Engineer: Which surface of the target does this antibody Fv cover?

Analyst: The target is a bacterial BON domain-containing protein. The light chain (LC) lies over a helix rich in charged residues, and the heavy chain (HC) mainly over a neighbouring helix. All structures and outcomes here come from computational prediction, not from experiment.

Engineer: The target sequence is: MDQSNDPADVEMTRKIRDAITSSEGLSVNARNVKVITQGGSVVLRGPVESEQEKQTIESIARNAAGGGRVDNQLEVAPGT

The starting Fv is: VH: DVQLQESGPSLVKPSQTLSLTCSVTGDSINSDMWSWIRKFPGNRLEYMGYVVPGGVKFYNPSLKSRISITRDTSKNQYYLDLNSVTTEDTATYYCANGSLVYWGQGTLVTVSA VL: DIVLTQSPATLSVTPGNSVSLSCRASQSVYRFLHWYQQKSHESPRLLIKYASKLASGIPSRFRGRGRGTRFRLSINSVETEDFGMYFCQQDDKPELTFGGGTKLEIK

Backbone model:
Amino acid sequence: MDQSNDPADVEMTRKIRDAITSSEGLSVNARNVKVITQGGSVVLRGPVESEQEKQTIESIARNAAGGGRVDNQLEVAPGT
Amino acid sequence: DVQLQESGPSLVKPSQTLSLTCSVTGDSINSDMWSWIRKFPGNRLEYMGYVVPGGVKFYNPSLKSRISITRDTSKNQYYLDLNSVTTEDTATYYCANGSLVYWGQGTLVTVSA
Amino acid sequence: DIVLTQSPATLSVTPGNSVSLSCRASQSVYRFLHWYQQKSHESPRLLIKYASKLASGIPSRFRGRGRGTRFRLSINSVETEDFGMYFCQQDDKPELTFGGGTKLEIK
């Protein structure tokens, strides 16, 4: 899924990015995850440090997206 | 249906810690973000902060190091601790989910000597 | 913090008439502006999400519009159950903020 150029999707991507980067307690990898939106659908990609961190990012993204569907493709890659 | 209920003391003395519990039924606290909001006399609402699964938190900078929001998954509860209270912390305290769709009924906490 | 300014502070209306409430943001919140109703001794109730989406169970006489920094809530043909406080709220930033409220009261 590629990032949409629709203003509503672009605004949602920015909102989700802001919510992630504003949260305390996330690893550097978690703060740099890729967020992709198209037609209100959200995909998360990139490495995170733990399964708990993977679920945390999903929760933040889902809340920022108003409870919409989030496809969590984050990969746990600890200690690298 | 999701329901939230605040509990805790209605009277707290200045300089003490205000401690409140939000009990959540109808959903797991692992499935959402959970917030505290307060309403002062005169109808001003202030967002206090949230906690998410995994313990990641956001606190309103206006509350700085005075606030702590924690959770207990085994009891399906989350908590507010507000340290060093003054009479200006007198307010009705609400718990709510992250999107502010589901709210508790609110509990009035008075800070008085 | 993003400041939300609501006007007027109080609106007196005869039931059956229509009203419009204003909310202005100190910076763009895009469409991430929501409206709540709070009656005496009740919790806030979500009316409108994302500036214009009617929340579940809310009567169609409520309508929201706006984007960016200027938002309005309209109530067509006000009913006696509509009297109370109305708040706008933004969640564009994690530092969520509320407007100061508009009190809707019977004339």

Where do they meet?

Analyst: Numbering runs sequentially along each chain, and residues without HC or LC are the target's. The LC loops face E11, M12, R14, K15 and D18, forming several salt bridges. The HC loops reach T56 and N63.

Engineer: Does LC K93W improve affinity?

Analyst: No, predicted affinity drops. In CDR-L3, LC K93 forms a salt bridge with D18, despite sitting near the like-charged R14. Tryptophan rests against D18 and A19, and CDR-H2 gains contacts, but these apparently cannot replace the charge pair.

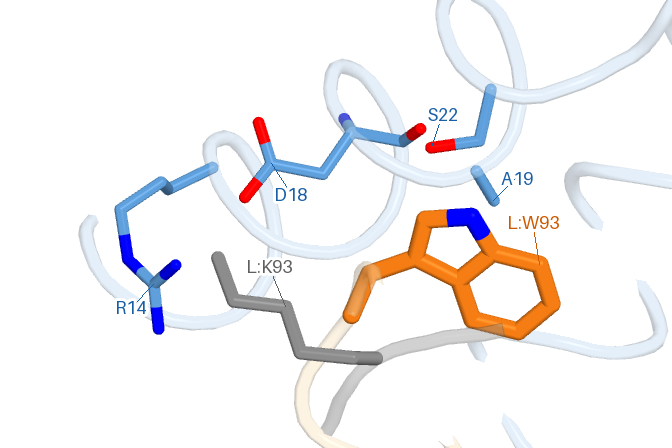
LC K93W beside R14, D18, A19 and S22, with the old side chain gray, the new one orange and target residues blue. Here and below, any dashes link polar atoms that lie close in one sampled model; a bond that most other predictions lack is treated as absent in the text.

Engineer: Verdict on HC V52R?

Analyst: Strongly detrimental in the prediction. HC V52, in CDR-H2, only grazes T56, and with arginine the model cannot place the binder reliably. A long, charged side chain may simply not fit there.

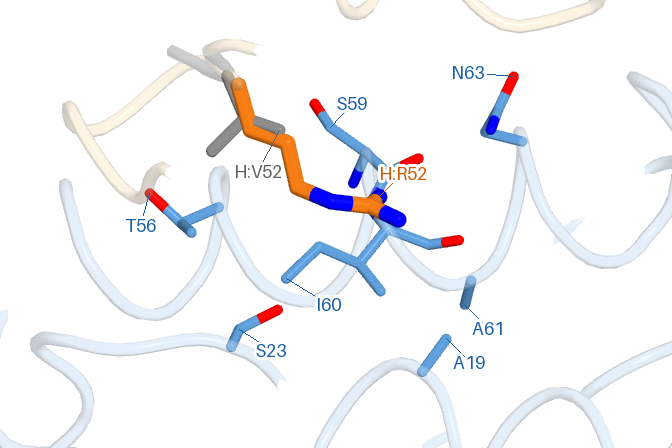
HC V52R laid onto the earlier design's pose, near T56, S59 and I60.

Engineer: True or false: LC D91N boosts affinity.

Analyst: False; computed affinity stays about level. This CDR-L3 aspartate pairs with K15, which the neutral asparagine hardly reaches. Either that salt bridge contributes little, or new contacts, HC V56 with G25 and LC Y50 with G66, compensate.

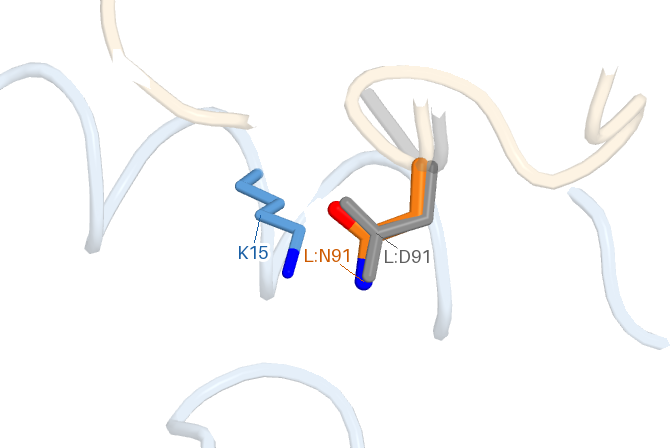
LC D91N beside K15.

Engineer: Is LC K49R better, worse or the same?

Analyst: Worse, as modelled. This framework lysine only brushes G66, and arginine keeps the charge but makes no lasting target contact. So small a change in contacts doesn't explain the loss.

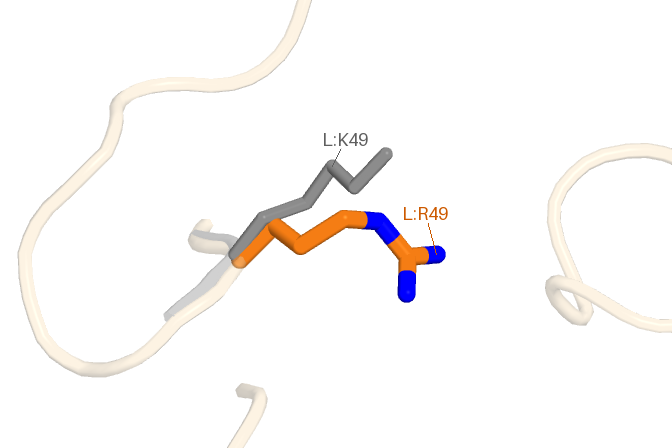
LC K49R, with the old binder laid onto the new pose and no target residue close enough to draw.

Engineer: Does HC S31T improve affinity?

Analyst: No, predicted affinity is roughly steady. The CDR-H1 serine skims R62, and threonine has no consistent partner. The position seems too peripheral for an extra methyl group to matter.

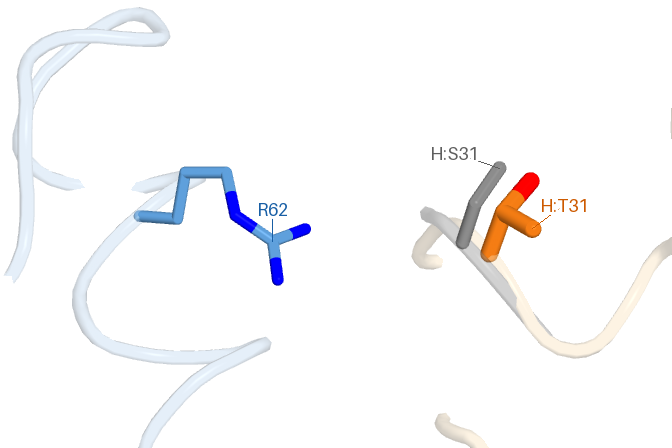
HC S31T near R62.

Engineer: Verdict on LC F32H?

Analyst: Neutral in the model. In CDR-L1, LC F32 lies across E11, M12 and K15. Histidine keeps E11 and K15 but gives up M12, while LC Y30 loses R14 and CDR-H2 gains contacts with I60 and E24. A smaller, more polar ring appears adequate.

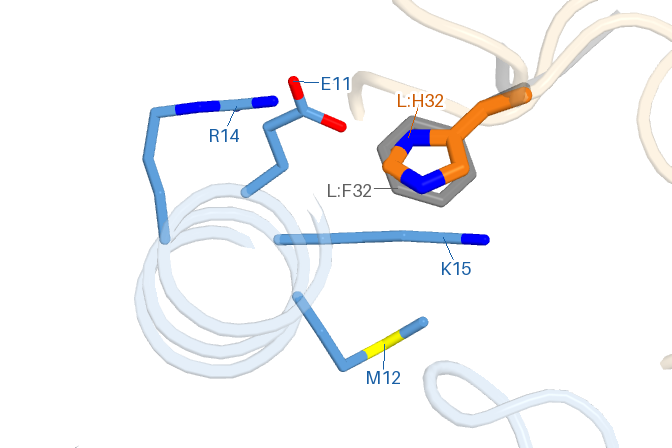
LC F32H among E11, M12, R14 and K15.

Engineer: True or false: LC Y30H boosts affinity.

Analyst: True, predicted affinity goes up, and this variant becomes the current lead. The CDR-L1 tyrosine touches E11 and R14; histidine touches only E11. Meanwhile HC V52 meets I60, HC V56 meets G25, and HC K57 forms a backbone hydrogen bond with E24. The smaller ring may let the Fv settle differently, though similar gains appear in variants that don't improve, so they are an incomplete explanation.

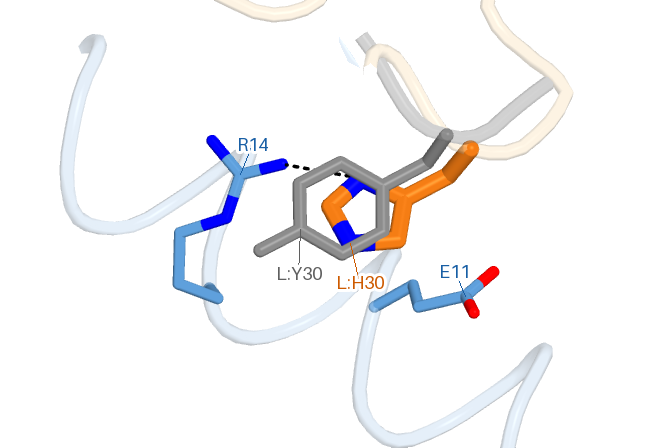
LC Y30H beside E11 and R14.

Engineer: How does LC F32I compare with the current lead?

Analyst: It is predicted to be far worse. Isoleucine loses the ring's packing against E11, M12 and K15, only glancing off E11 and R14. The pose shifts: CDR-H1 gains contacts, but CDR-H2 loses some with S23, T56 and I60. Since histidine is tolerated, flat shape probably matters more here than hydrophobicity.

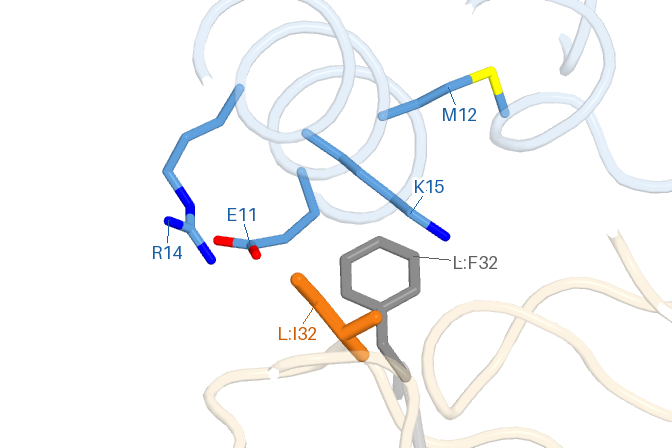
LC F32I among E11, M12, R14 and K15.

Engineer: Does HC V56Y improve affinity?

Analyst: No, computed affinity drops sharply. This CDR-H2 valine nestles against G25, L26 and T56. Tyrosine keeps those and adds E24, but HC V52 loses I60 and HC F58 loses S22. The bulkier side chain may push its neighbours off the target.

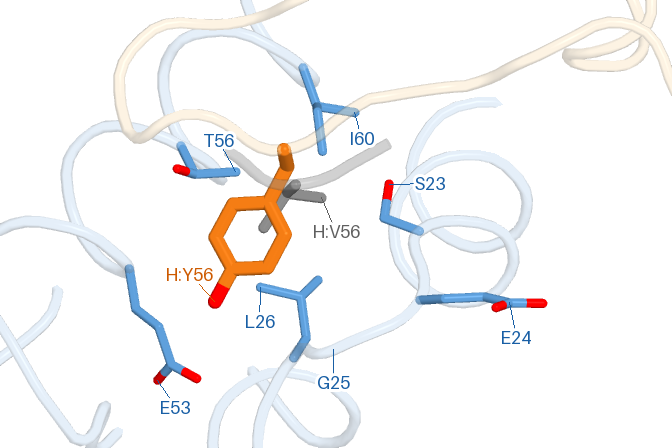
HC V56Y beside E24, G25, L26 and T56.

Engineer: Verdict on HC K57R?

Analyst: Beneficial in the prediction, so the current lead now carries it along with LC Y30H. The CDR-H2 lysine holds E24 through a backbone-to-backbone hydrogen bond. Arginine preserves that and also lies against E24. Its broad, positively charged end plausibly suits this acidic loop residue.

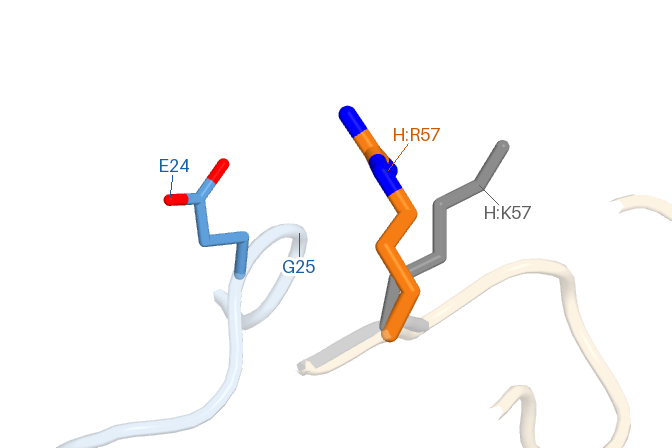
HC K57R beside E24 and G25.

Engineer: True or false: LC F32W boosts affinity.

Analyst: False; modelled affinity stays about level. Tryptophan retains M12 and K15 and trades E11 for A65. LC D91 swaps its K15 salt bridge for a backbone hydrogen bond, and HC S99 loses its bond to N63. The result again fits a preference for an aromatic ring, with latitude in size.

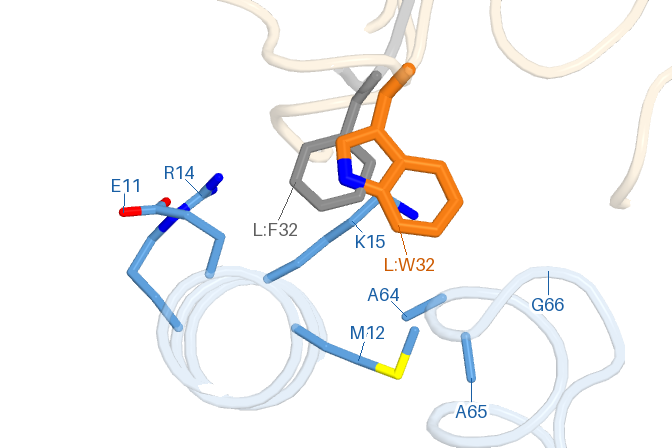
LC F32W near E11, M12, K15 and A65.

Engineer: Is HC M33Y better, worse or the same?

Analyst: Far worse, by prediction. The CDR-H1 methionine leans on N63, and with tyrosine no dependable binding pose emerges. Perhaps a flexible chain fits against this helix where a rigid ring cannot, but there are no reliable contacts to confirm it.

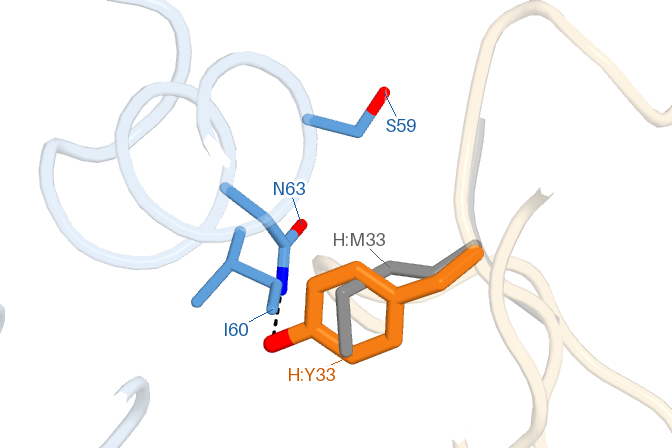
HC M33Y near S59, I60 and N63.

Engineer: Does HC V56E improve affinity?

Analyst: No, predicted affinity falls steeply. Glutamate keeps valine's partners, G25, L26 and T56, adds E24 and hydrogen-bonds to T56, while HC V52 loses I60. Placing an acid near E24 and L26 may be costly, but tyrosine also fares badly, so the shared lesson is probably that this spot prefers something compact and nonpolar.

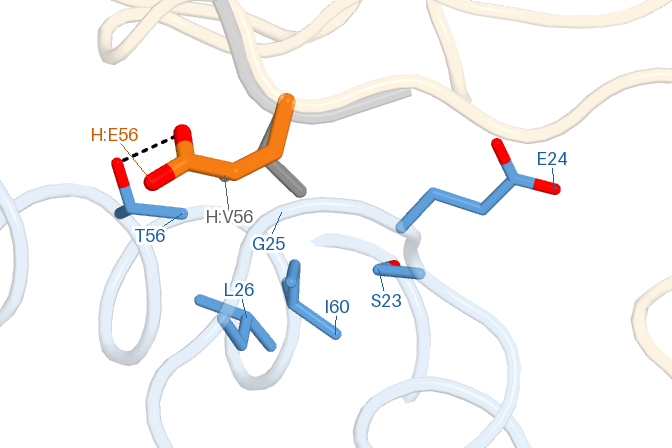
HC V56E beside E24, G25, L26 and T56.

Engineer: Verdict on HC G54V?

Analyst: Detrimental, as computed. This CDR-H2 glycine sits just within reach of Q52 and T56. Valine presses against Q52, and the I60 contact passes from HC V52 to HC M33. Those changes don't clearly explain the loss; the loop may need a backbone shape that glycine adopts more easily.

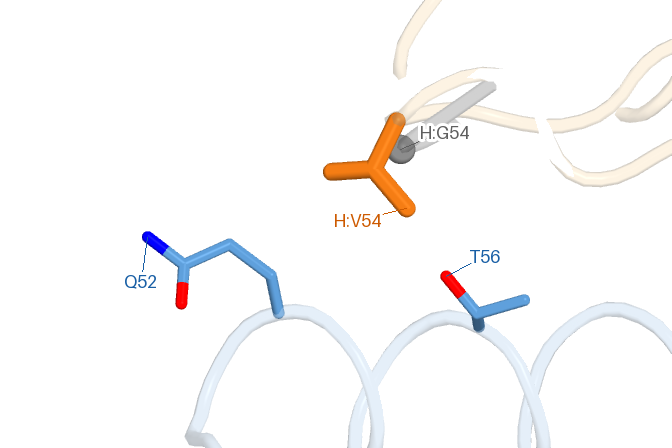
HC G54V near Q52 and T56.

Engineer: True or false: HC F58T boosts affinity.

Analyst: False; predicted affinity goes down. The CDR-H2 phenylalanine covers S22, whereas threonine scarcely reaches S22 or S23. HC V52 loses T56 and I60, and HC V56 gains S23 but loses G25. The large ring seems to help seat the whole loop.

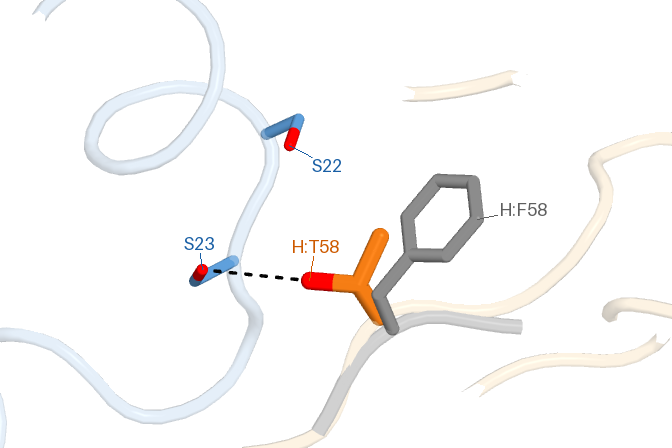
HC F58T beside S22 and S23.

Engineer: How does HC P53L compare with the current lead?

Analyst: It is predicted to be better, and is kept. The CDR-H2 proline's backbone hydrogen-bonds to T56. Leucine preserves that bond and adds packing against Q52, while HC M33 takes over I60 from HC V52. HC G54V shows similar changes yet loses, so the benefit may lie in reaching Q52 while leaving the glycine intact.

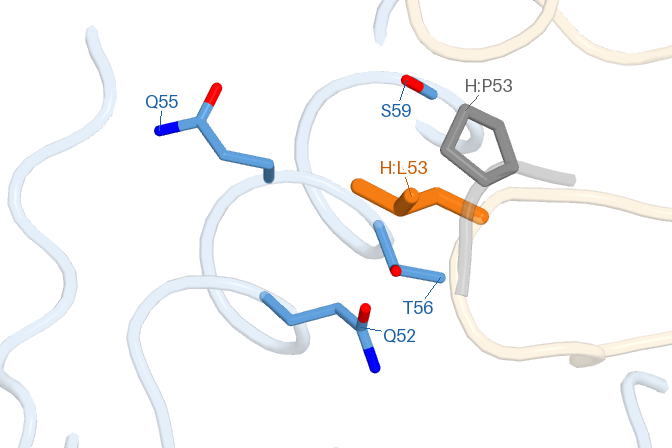
HC P53L near Q52, Q55, T56 and S59.

Engineer: Which design is best overall?

Analyst: The one combining LC Y30H, HC K57R and HC P53L. Its predicted binding is far better than the starting design's, and its interface is modelled with confidence.

Its sequence is: VH: DVQLQESGPSLVKPSQTLSLTCSVTGDSINSDMWSWIRKFPGNRLEYMGYVVLGGVRFYNPSLKSRISITRDTSKNQYYLDLNSVTTEDTATYYCANGSLVYWGQGTLVTVSA VL: DIVLTQSPATLSVTPGNSVSLSCRASQSVHRFLHWYQQKSHESPRLLIKYASKLASGIPSRFRGRGRGTRFRLSINSVETEDFGMYFCQQDDKPELTFGGGTKLEIK

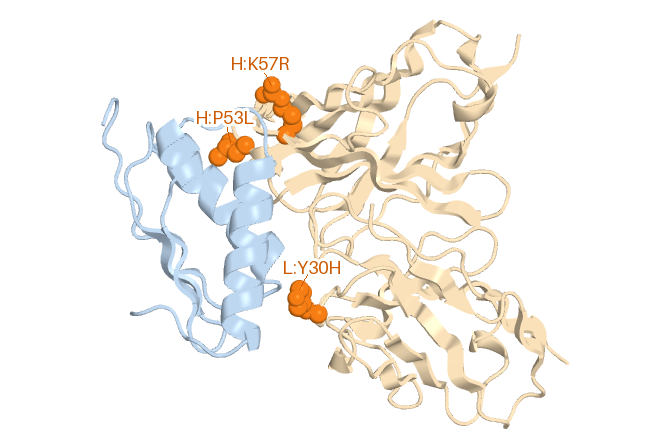
The final complex, with the target pale blue, the binder pale orange and the side chains that differ from the start as orange spheres.

Engineer: What does this target want from a binder?

Analyst: On the charged helix, the predictions favor an aromatic ring at LC 32 over E11, M12 and K15, histidine over tyrosine at LC 30, and lysine at LC 93 facing D18. LC D92 pairs with R14 but is untested, while LC 91 tolerates losing its charge.

Across the S22 to L26 stretch and the other helix, they favor compact valines at HC 52 and HC 56, leucine at HC 53 against Q52, and glycine at HC 54. They also favor arginine at HC 57, which forms a salt bridge with E24 in the final model, phenylalanine at HC 58 over S22, and methionine at HC 33 against S59, I60 and N63.

They argue against the larger replacements tried at HC 33, HC 52, HC 54 and HC 56, removing the rings at LC 32 or HC 58, giving up the D18 salt bridge, and arginine at LC 49. Extra contacts alone are no guarantee of better predicted binding.